# Reading an antibody interface on an aromatic ring hydroxylase

One arginine stands out on this face of the target, an aromatic ring hydroxylase from Archangiaceae. It sits on a helix with acidic neighbors, so a binder meets both signs of charge within a few residues. Beside the helix lie hydrophobic strands and a loop.

Target sequence: MSVRESIADLVARYAWAYDTRDWDALIACFTPDASLTLRVTGGDLVGPFRGHAEIMRLMRDSAAAQDDRRRHVCTNLVVDLSGPGAATARSYLTLISVRDGRLDVLSTGTYTDEVVQAGESWRLRSRHIELDLPSDGRRPR

Starting antibody, heavy then light variable domain: VH: QVQLQESGPGLVAPSQSLSITCTVSGFSLSNYNVNWVRQPPGKGLEWLGMIKSSGKTYYNSALKSRLSISKDNSKSQVFLKMNSLHTDDTARYYCARFNFFMMRYWGQGTTLTVSS VL: DIVLTQSPASLSASVGETVTITCRASGNADNSVAWYQQKQGKSPQLLVYYANKLVDGVPSRFSGSGSGTQYSLKINSLQPEDFGSYYCQHRDGSSVTFGGGTKLEIK

The two are predicted to dock like this:
Amino acid sequence: MSVRESIADLVARYAWAYDTRDWDALIACFTPDASLTLRVTGGDLVGPFRGHAEIMRLMRDSAAAQDDRRRHVCTNLVVDLSGPGAATARSYLTLISVRDGRLDVLSTGTYTDEVVQAGESWRLRSRHIELDLPSDGRRPR
Amino acid sequence: QVQLQESGPGLVAPSQSLSITCTVSGFSLSNYNVNWVRQPPGKGLEWLGMIKSSGKTYYNSALKSRLSISKDNSKSQVFLKMNSLHTDDTARYYCARFNFFMMRYWGQGTTLTVSS
Amino acid sequence: DIVLTQSPASLSASVGETVTITCRASGNADNSVAWYQQKQGKSPQLLVYYANKLVDGVPSRFSGSGSGTQYSLKINSLQPEDFGSYYCQHRDGSSVTFGGGTKLEIK
């Protein structure tokens, strides 16, 4: 599997893990010293959340506040190698929601990632989540 | 920028009902959750409840039977209604917006006095 | 529900002093603790979230710490604008709880 294919798989596994509440799989996407930041564009930067414990608390808190079935659809992956076993990855997020028989696009955004190789696998050393709209919102009708 | 502003009747008699309006600007109520918090004179902050962007509501369990939160997205307004007022309901009432999971933005508050 | 016990209820200090305000949770708050400042006649302002994360633009003389059931807000080298009331907060799913508050007064 190429480096790009492995990083694409990592980005996909993150989305699958969150959407299915597979917290063991989600934590495995991160290095032990990883950091996470997030922002709705134009607002305050939130974080950094450092290490597995802080990141997973954010993920569980976020999921507990959500009352819909979500799909984090990740596309437009660009991978730039930055050295042996290190890369940056950028991708688009389309956040889709199903609730009460209705499907809505809740938000769009970008992921900006620093990824590192750990043995045969790749993991997130950092992720910045930039949302165009808040992930808890419904699109105006 | 993001702004919230509360407006209400100021003075209300006991046993009557209260309606306070939070008017928002700089964001859409279809995208953000709004919370209500009150503060009696000289006392601390008390969370009353919230309305989520979806319209789903959550309330402080001690006050749940007397509270109702609703909104009108097209008017950018959130409404707090409270029935069976007591003098102990005298307080400054705030609305506040989450940024993710934090009460980042607050209104200036509006004072309600419950007095016969 | 977790109950927050904040201490002291009031505190007198001089400009330049360092003060610490504590917040004890009745159970493990799991670092889901925030701190707010409220100046007289004004709305509360968020200072710290997730126990130790400082909001952008808040002076670095403010810091939060703690874990489990014990949390603290420390203010180094007090400035005149720091006098007012302080509240800790815990959030659990869809409910919110505030501590009783600490009034910080100029000595």

All structures here are computer models, and every effect on binding is estimated from them; none has been tested in the laboratory.

## The site and the starting antibody

The arginine is the target's R57, with E54 and D61 on the same helix. H: and L: mark the antibody's heavy and light chains, each numbered sequentially; residues without a prefix belong to the target.

In the starting model, L:D30 forms a salt bridge with R57, L:K53 forms one with E54, and L:Y50 hydrogen-bonds to D61. H:F100 covers the hydrophobic patch of L38, V40, V46 and L131, while H:R104 pairs with D44. This antibody is the first template, and each mutant is judged against the template of its moment.

## From the D44 loop to the R57 helix

The first mutant carries H:S53->A/H:N99->Y. The predicted effect on binding, judged against the template, is neutral, and the template stays. H:S53 only grazes D136, G137 and R138, and alanine makes no steady contact. H:N99 starts with slight contact to D44 and V46; tyrosine packs against V40, D44 and V46 and hydrogen-bonds to the backbone of V40 and D44. The binder also shifts its pose, and the contacts do not explain why the additions bring no net gain.

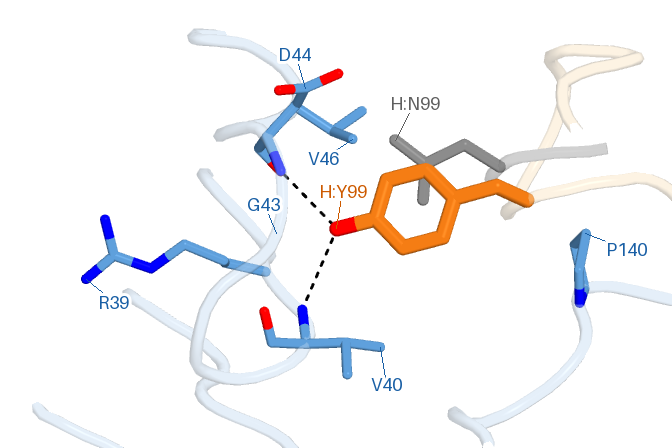
Close-up of H:N99->Y, old side chain gray and new one orange, with target residues R39, V40, G43, D44, V46 and P140 in blue. Each close-up shows one of several predicted models, with close polar atoms joined by dashes; the text goes by what most predictions agree on, which may be fewer bonds.

The next mutant carries L:D30->S/L:N31->D/L:K53->I. Its predicted effect on target engagement is a reduction relative to the template, which is kept. Serine at L:30 loses the salt bridge to R57, though L:D31 forms a new one. Isoleucine at L:53 packs on G47 and F49 but gives up the salt bridge to E54 and the hydrogen bond to the backbone of P48. A likely reason is that isoleucine cannot answer E54's charge; the three substitutions are not separated.

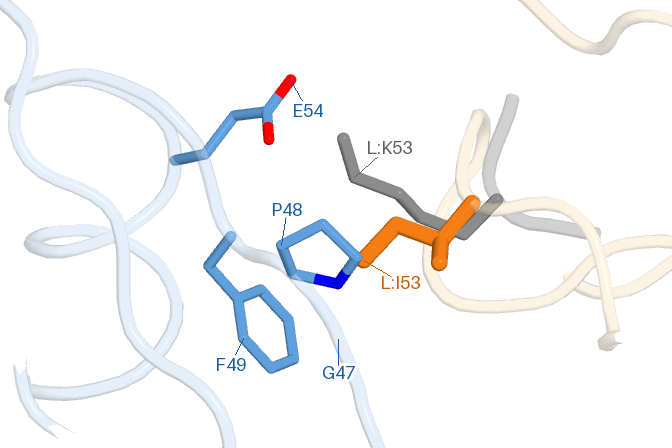
Close-up of L:K53->I beside target residues G47, P48, F49 and E54.

H:N31->D is tested alone. Predicted binding is unchanged, tentatively, and the substitution is not carried forward. H:N31 packs on P134 near the target's C-terminal end. Aspartate keeps that packing and adds a salt bridge with R138. The contacts alone would suggest a gain, so they leave the neutral result unexplained.

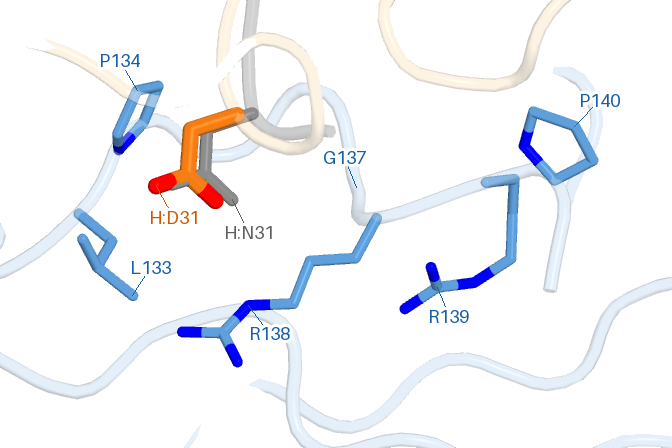
Close-up of H:N31->D with target residues L133, P134, G137, R138, R139 and P140.

The following mutant carries H:R104->D/L:D30->S. The predicted effect on binding, judged against the template, is a large reduction, so neither substitution is kept. H:R104 had paired with D44; aspartate puts a second negative charge close to it. L:S30 again loses the salt bridge to R57, packing on D61 instead, and the whole pose shifts. Repulsion at D44 probably contributes, but its share cannot be told from that of L:30.

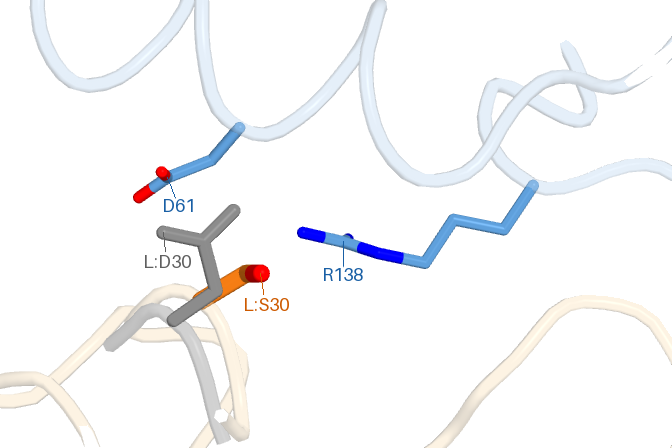
Close-up of L:D30->S near target residues D61 and R138, with the old binder laid onto the new pose.

L:Y49->S is a single substitution. Its predicted effect on target engagement is a large reduction relative to the template, which stays in place. L:Y49 packs on V46 and hydrogen-bonds to the backbone of G47; serine makes no steady contact with the target. Elsewhere H:K56 gains a salt bridge with D67, but L:D56 comes close to the like-charged D44. Serine is probably too small to replace the tyrosine ring.

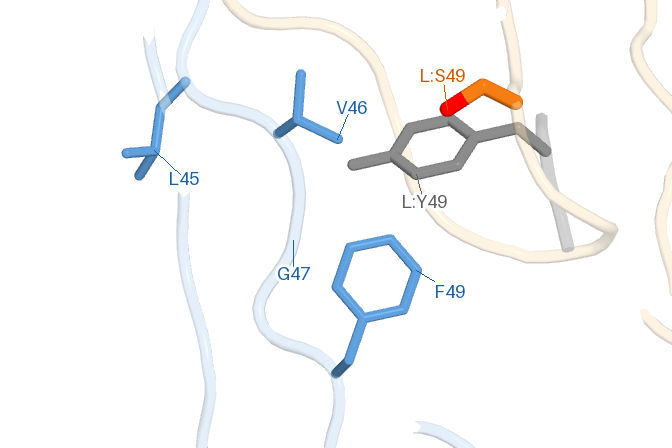
Close-up of L:Y49->S with target residues L45, V46, G47 and F49.

## The C-terminal segment and the A65 helix

The next mutant carries H:N31->L/H:N33->S/H:N99->Y. Binding is predicted to be improved, tentatively, and all three substitutions enter the new template. H:L31 packs on P134, as asparagine did. H:S33 hydrogen-bonds to D136, which H:N33 merely grazed. H:Y99 packs on V40, G43, D44 and V46 and hydrogen-bonds to the backbone of V40 and D44. Leucine's nonpolar side chain plausibly suits proline better than asparagine does, but the gain belongs to the trio: no variant isolates any one of them.

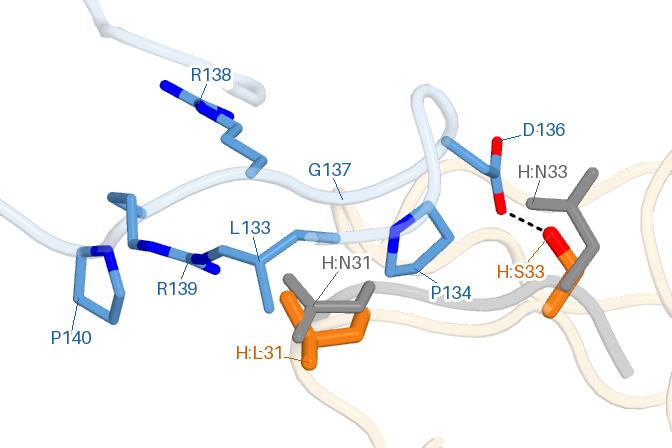
Close-up of H:N31->L/H:N33->S with target residues L133, P134, D136, G137, R138, R139 and P140.

L:S94->N is made alone on this template. The predicted effect on binding is an improvement, and asparagine is carried forward. L:S94 has no steady contact with the target, whereas L:N94 packs on A65 and hydrogen-bonds to its backbone. Asparagine is longer than serine and still polar, which probably lets it reach a partner that serine misses.

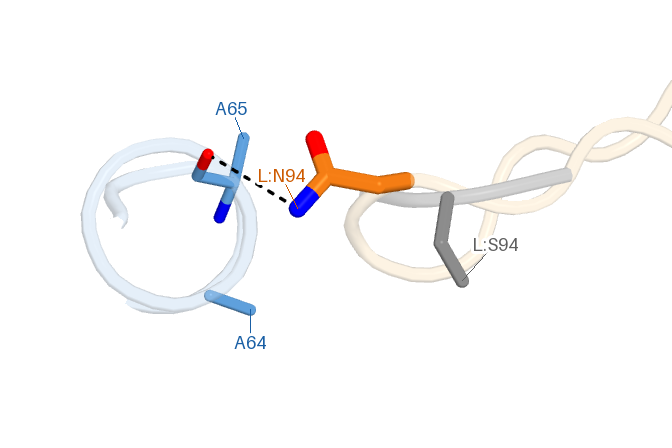
Close-up of L:S94->N with target residues A64 and A65.

H:S30->T is also made alone. Its predicted effect on target engagement is nil: the mutant is comparable to the template, which stays as it is. H:S30 has only a fleeting contact with R139, and threonine has no steady one. With so little contact on either side of the change, this position appears to be peripheral.

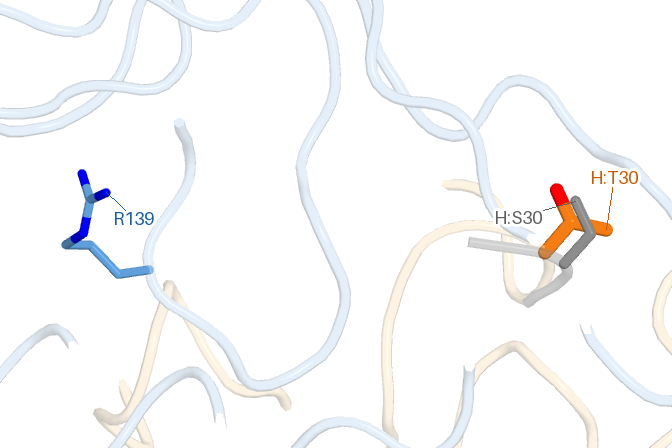
Close-up of H:S30->T with target residue R139.

The next mutant carries H:L31->E/H:S54->P/H:Y58->W. Predicted binding is unchanged, tentatively, and none of the three is kept. H:E31 packs on L133 and P134. H:P54 packs on R99 and G137, and its own backbone hydrogen-bonds to R139. H:W58 stays at the edge of D67, much as tyrosine did, while H:K56 gains a salt bridge with D67. These additions do not explain the flat result; a cost elsewhere may cancel them.

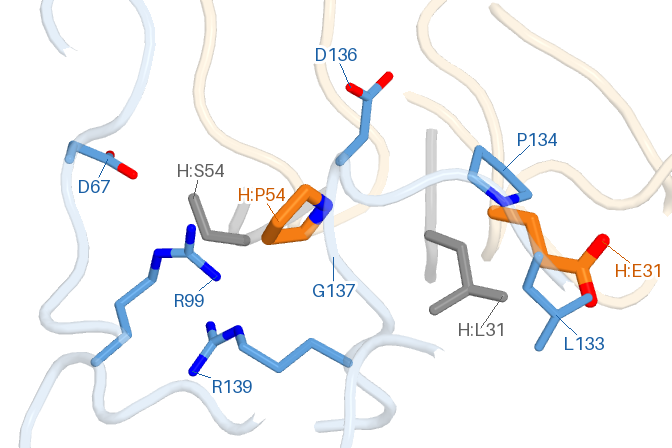
Close-up of H:L31->E/H:S54->P with target residues D67, R99, L133, P134, D136, G137 and R139.

## The hydrophobic strands and their borders

Now the mutant carries H:L31->Y/H:F100->Q/L:D30->Q. The predicted effect on binding, judged against the template, is a reduction, and the template is retained. H:Y31 packs on both L133 and P134. H:F100, however, had covered L38, R39, V40, V46 and L131, and glutamine keeps only L38. L:Q30 barely reaches R57 and has no charge to pair with it. A polar side chain probably fits the hydrophobic patch poorly, though L:30 may share the blame.

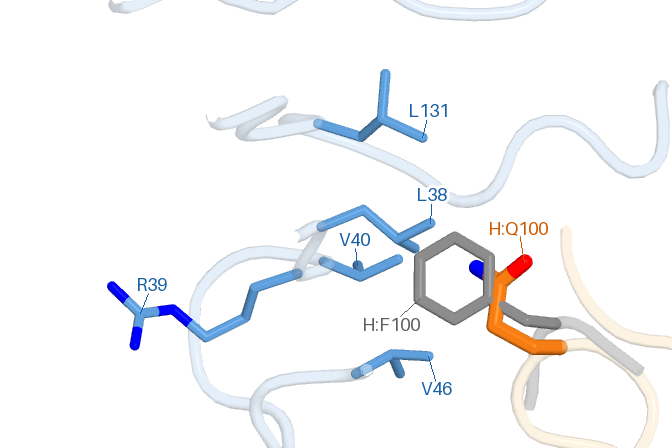
Close-up of H:F100->Q with target residues L38, R39, V40, V46 and L131.

The next mutant carries H:Y99->F/L:D30->P. Its predicted effect on target engagement is a reduction relative to the template, and neither substitution is kept. H:F99 still packs on D44 and V46, but without tyrosine's hydroxyl it loses both hydrogen bonds. L:P30 has no steady contact, so the salt bridge to R57 is gone. H:F100 also drops R39, V40 and L131, gaining L58. The lost polar contacts are a plausible cause, at one position or both.

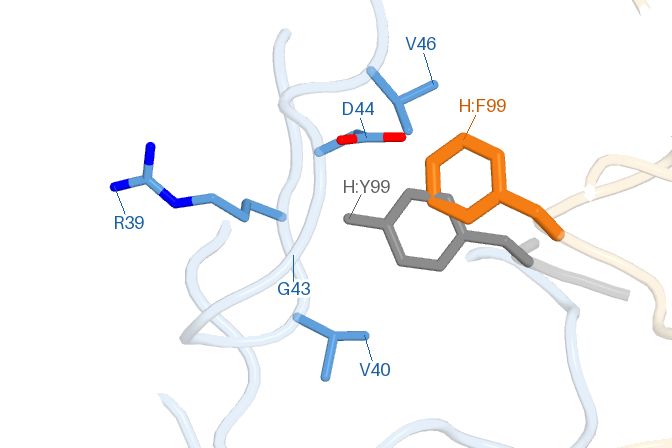
Close-up of H:Y99->F with target residues R39, V40, G43, D44 and V46.

The following mutant carries H:F98->E/H:F101->L. Binding is predicted to be improved, tentatively, and both substitutions join the template. H:98 has no steady target contact before or after. H:F101 packs on V46, F49 and L58; H:L101 packs on D61 and A65 instead. Around them, H:K56 and H:Y58 both engage D67, and L:S32 hydrogen-bonds to R57. The smaller leucine may allow this rearrangement, but the effect of H:E98 is not isolated.

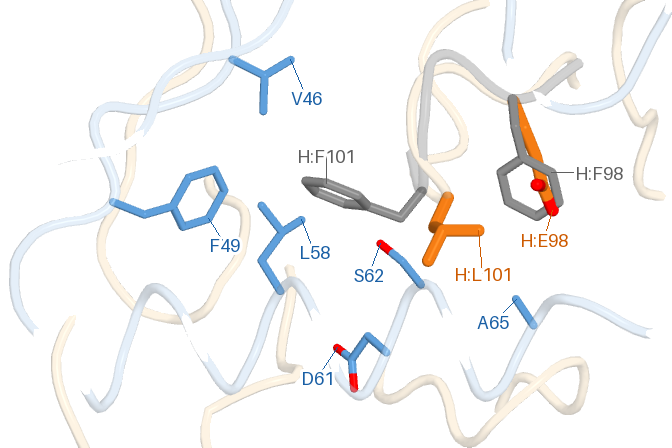
Close-up of H:F98->E/H:F101->L with target residues V46, F49, L58, D61, S62 and A65.

The next mutant carries H:S30->N/H:Y99->L/L:N94->G. The predicted effect on binding is a large reduction, and the template stands. H:N30 makes no steady contact. H:L99 packs only on V40 and loses the hydrogen bonds to the backbone of V40 and D44. L:G94 loses A65 and just grazes R141. The pose shifts, and H:Y58 lets go of D67. Neither leucine nor glycine has a side chain that can hydrogen-bond, which probably matters here.

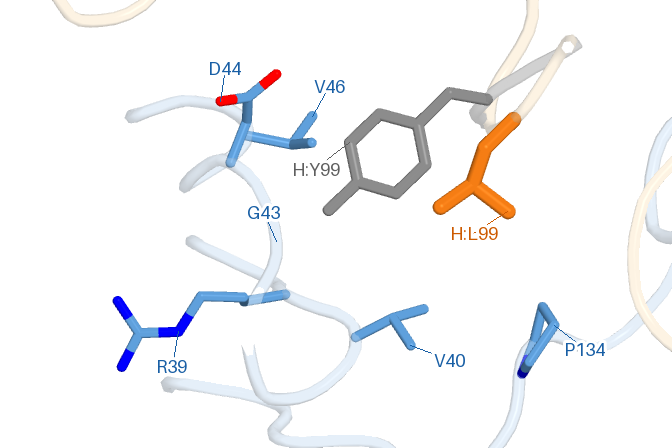
Close-up of H:Y99->L with target residues R39, V40, G43, D44, V46 and P134.

Another mutant carries H:L31->I/H:S54->A/L:Y50->R. Its predicted effect on target engagement is a reduction relative to the template, which is kept. H:I31 holds L133 and P134 but loses R138, while H:A54 packs on R99. L:R50 replaces tyrosine's hydrogen bond to D61 with a salt bridge, yet loses its packing on L58 and D61. L:S32 also releases R57. Placing a positive charge beside R57 may be part of the cost.

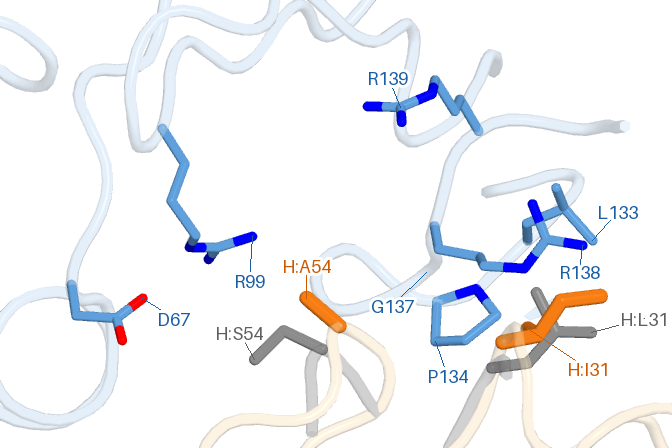
Close-up of H:L31->I/H:S54->A with target residues D67, R99, L133, P134, G137, R138 and R139.

## The assembled interface

The best design overall is therefore the template that carries H:N31->L/H:N33->S/H:N99->Y, L:S94->N and H:F98->E/H:F101->L. It is predicted to bind far better than the starting antibody, and its modeled interface is a confident one.

Final antibody, heavy then light variable domain: VH: QVQLQESGPGLVAPSQSLSITCTVSGFSLSLYSVNWVRQPPGKGLEWLGMIKSSGKTYYNSALKSRLSISKDNSKSQVFLKMNSLHTDDTARYYCAREYFLMMRYWGQGTTLTVSS VL: DIVLTQSPASLSASVGETVTITCRASGNADNSVAWYQQKQGKSPQLLVYYANKLVDGVPSRFSGSGSGTQYSLKINSLQPEDFGSYYCQHRDGNSVTFGGGTKLEIK

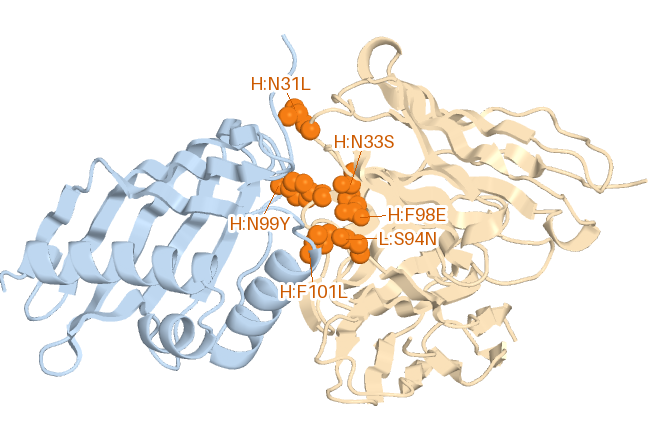
The whole final complex, target pale blue and binder pale orange, with the side chains that differ from the start shown as orange spheres.

## What this target wants from a binder

The predictions favor a tyrosine at L:49, against V46 and G47; this is the clearest requirement, because its loss was tested alone. They also favor asparagine at L:94, where a polar side chain can reach the backbone of A65.

At H:99, tyrosine combines packing with hydrogen bonds around V40 and D44. Phenylalanine and leucine both appear in weaker mutants, but always with other changes, and tyrosine itself brought no gain in its first pairing. H:100 seems to want a large hydrophobic side chain over the strands, and H:101 tolerates leucine, perhaps to advantage.

Charge should be matched to the target: negative at L:30 for R57, positive at L:53 for E54 and at H:104 for D44. Every replacement of L:D30 sits in a weaker mutant, though never alone. At L:50, tyrosine looks safer than arginine. The predictions warn most strongly against a negative charge at H:104, with the caveat that L:30 changed too.

H:31 is more forgiving: leucine is in the best design, but other side chains also pack on P134. H:30 offers little to gain. A new contact is not, by itself, evidence of better binding.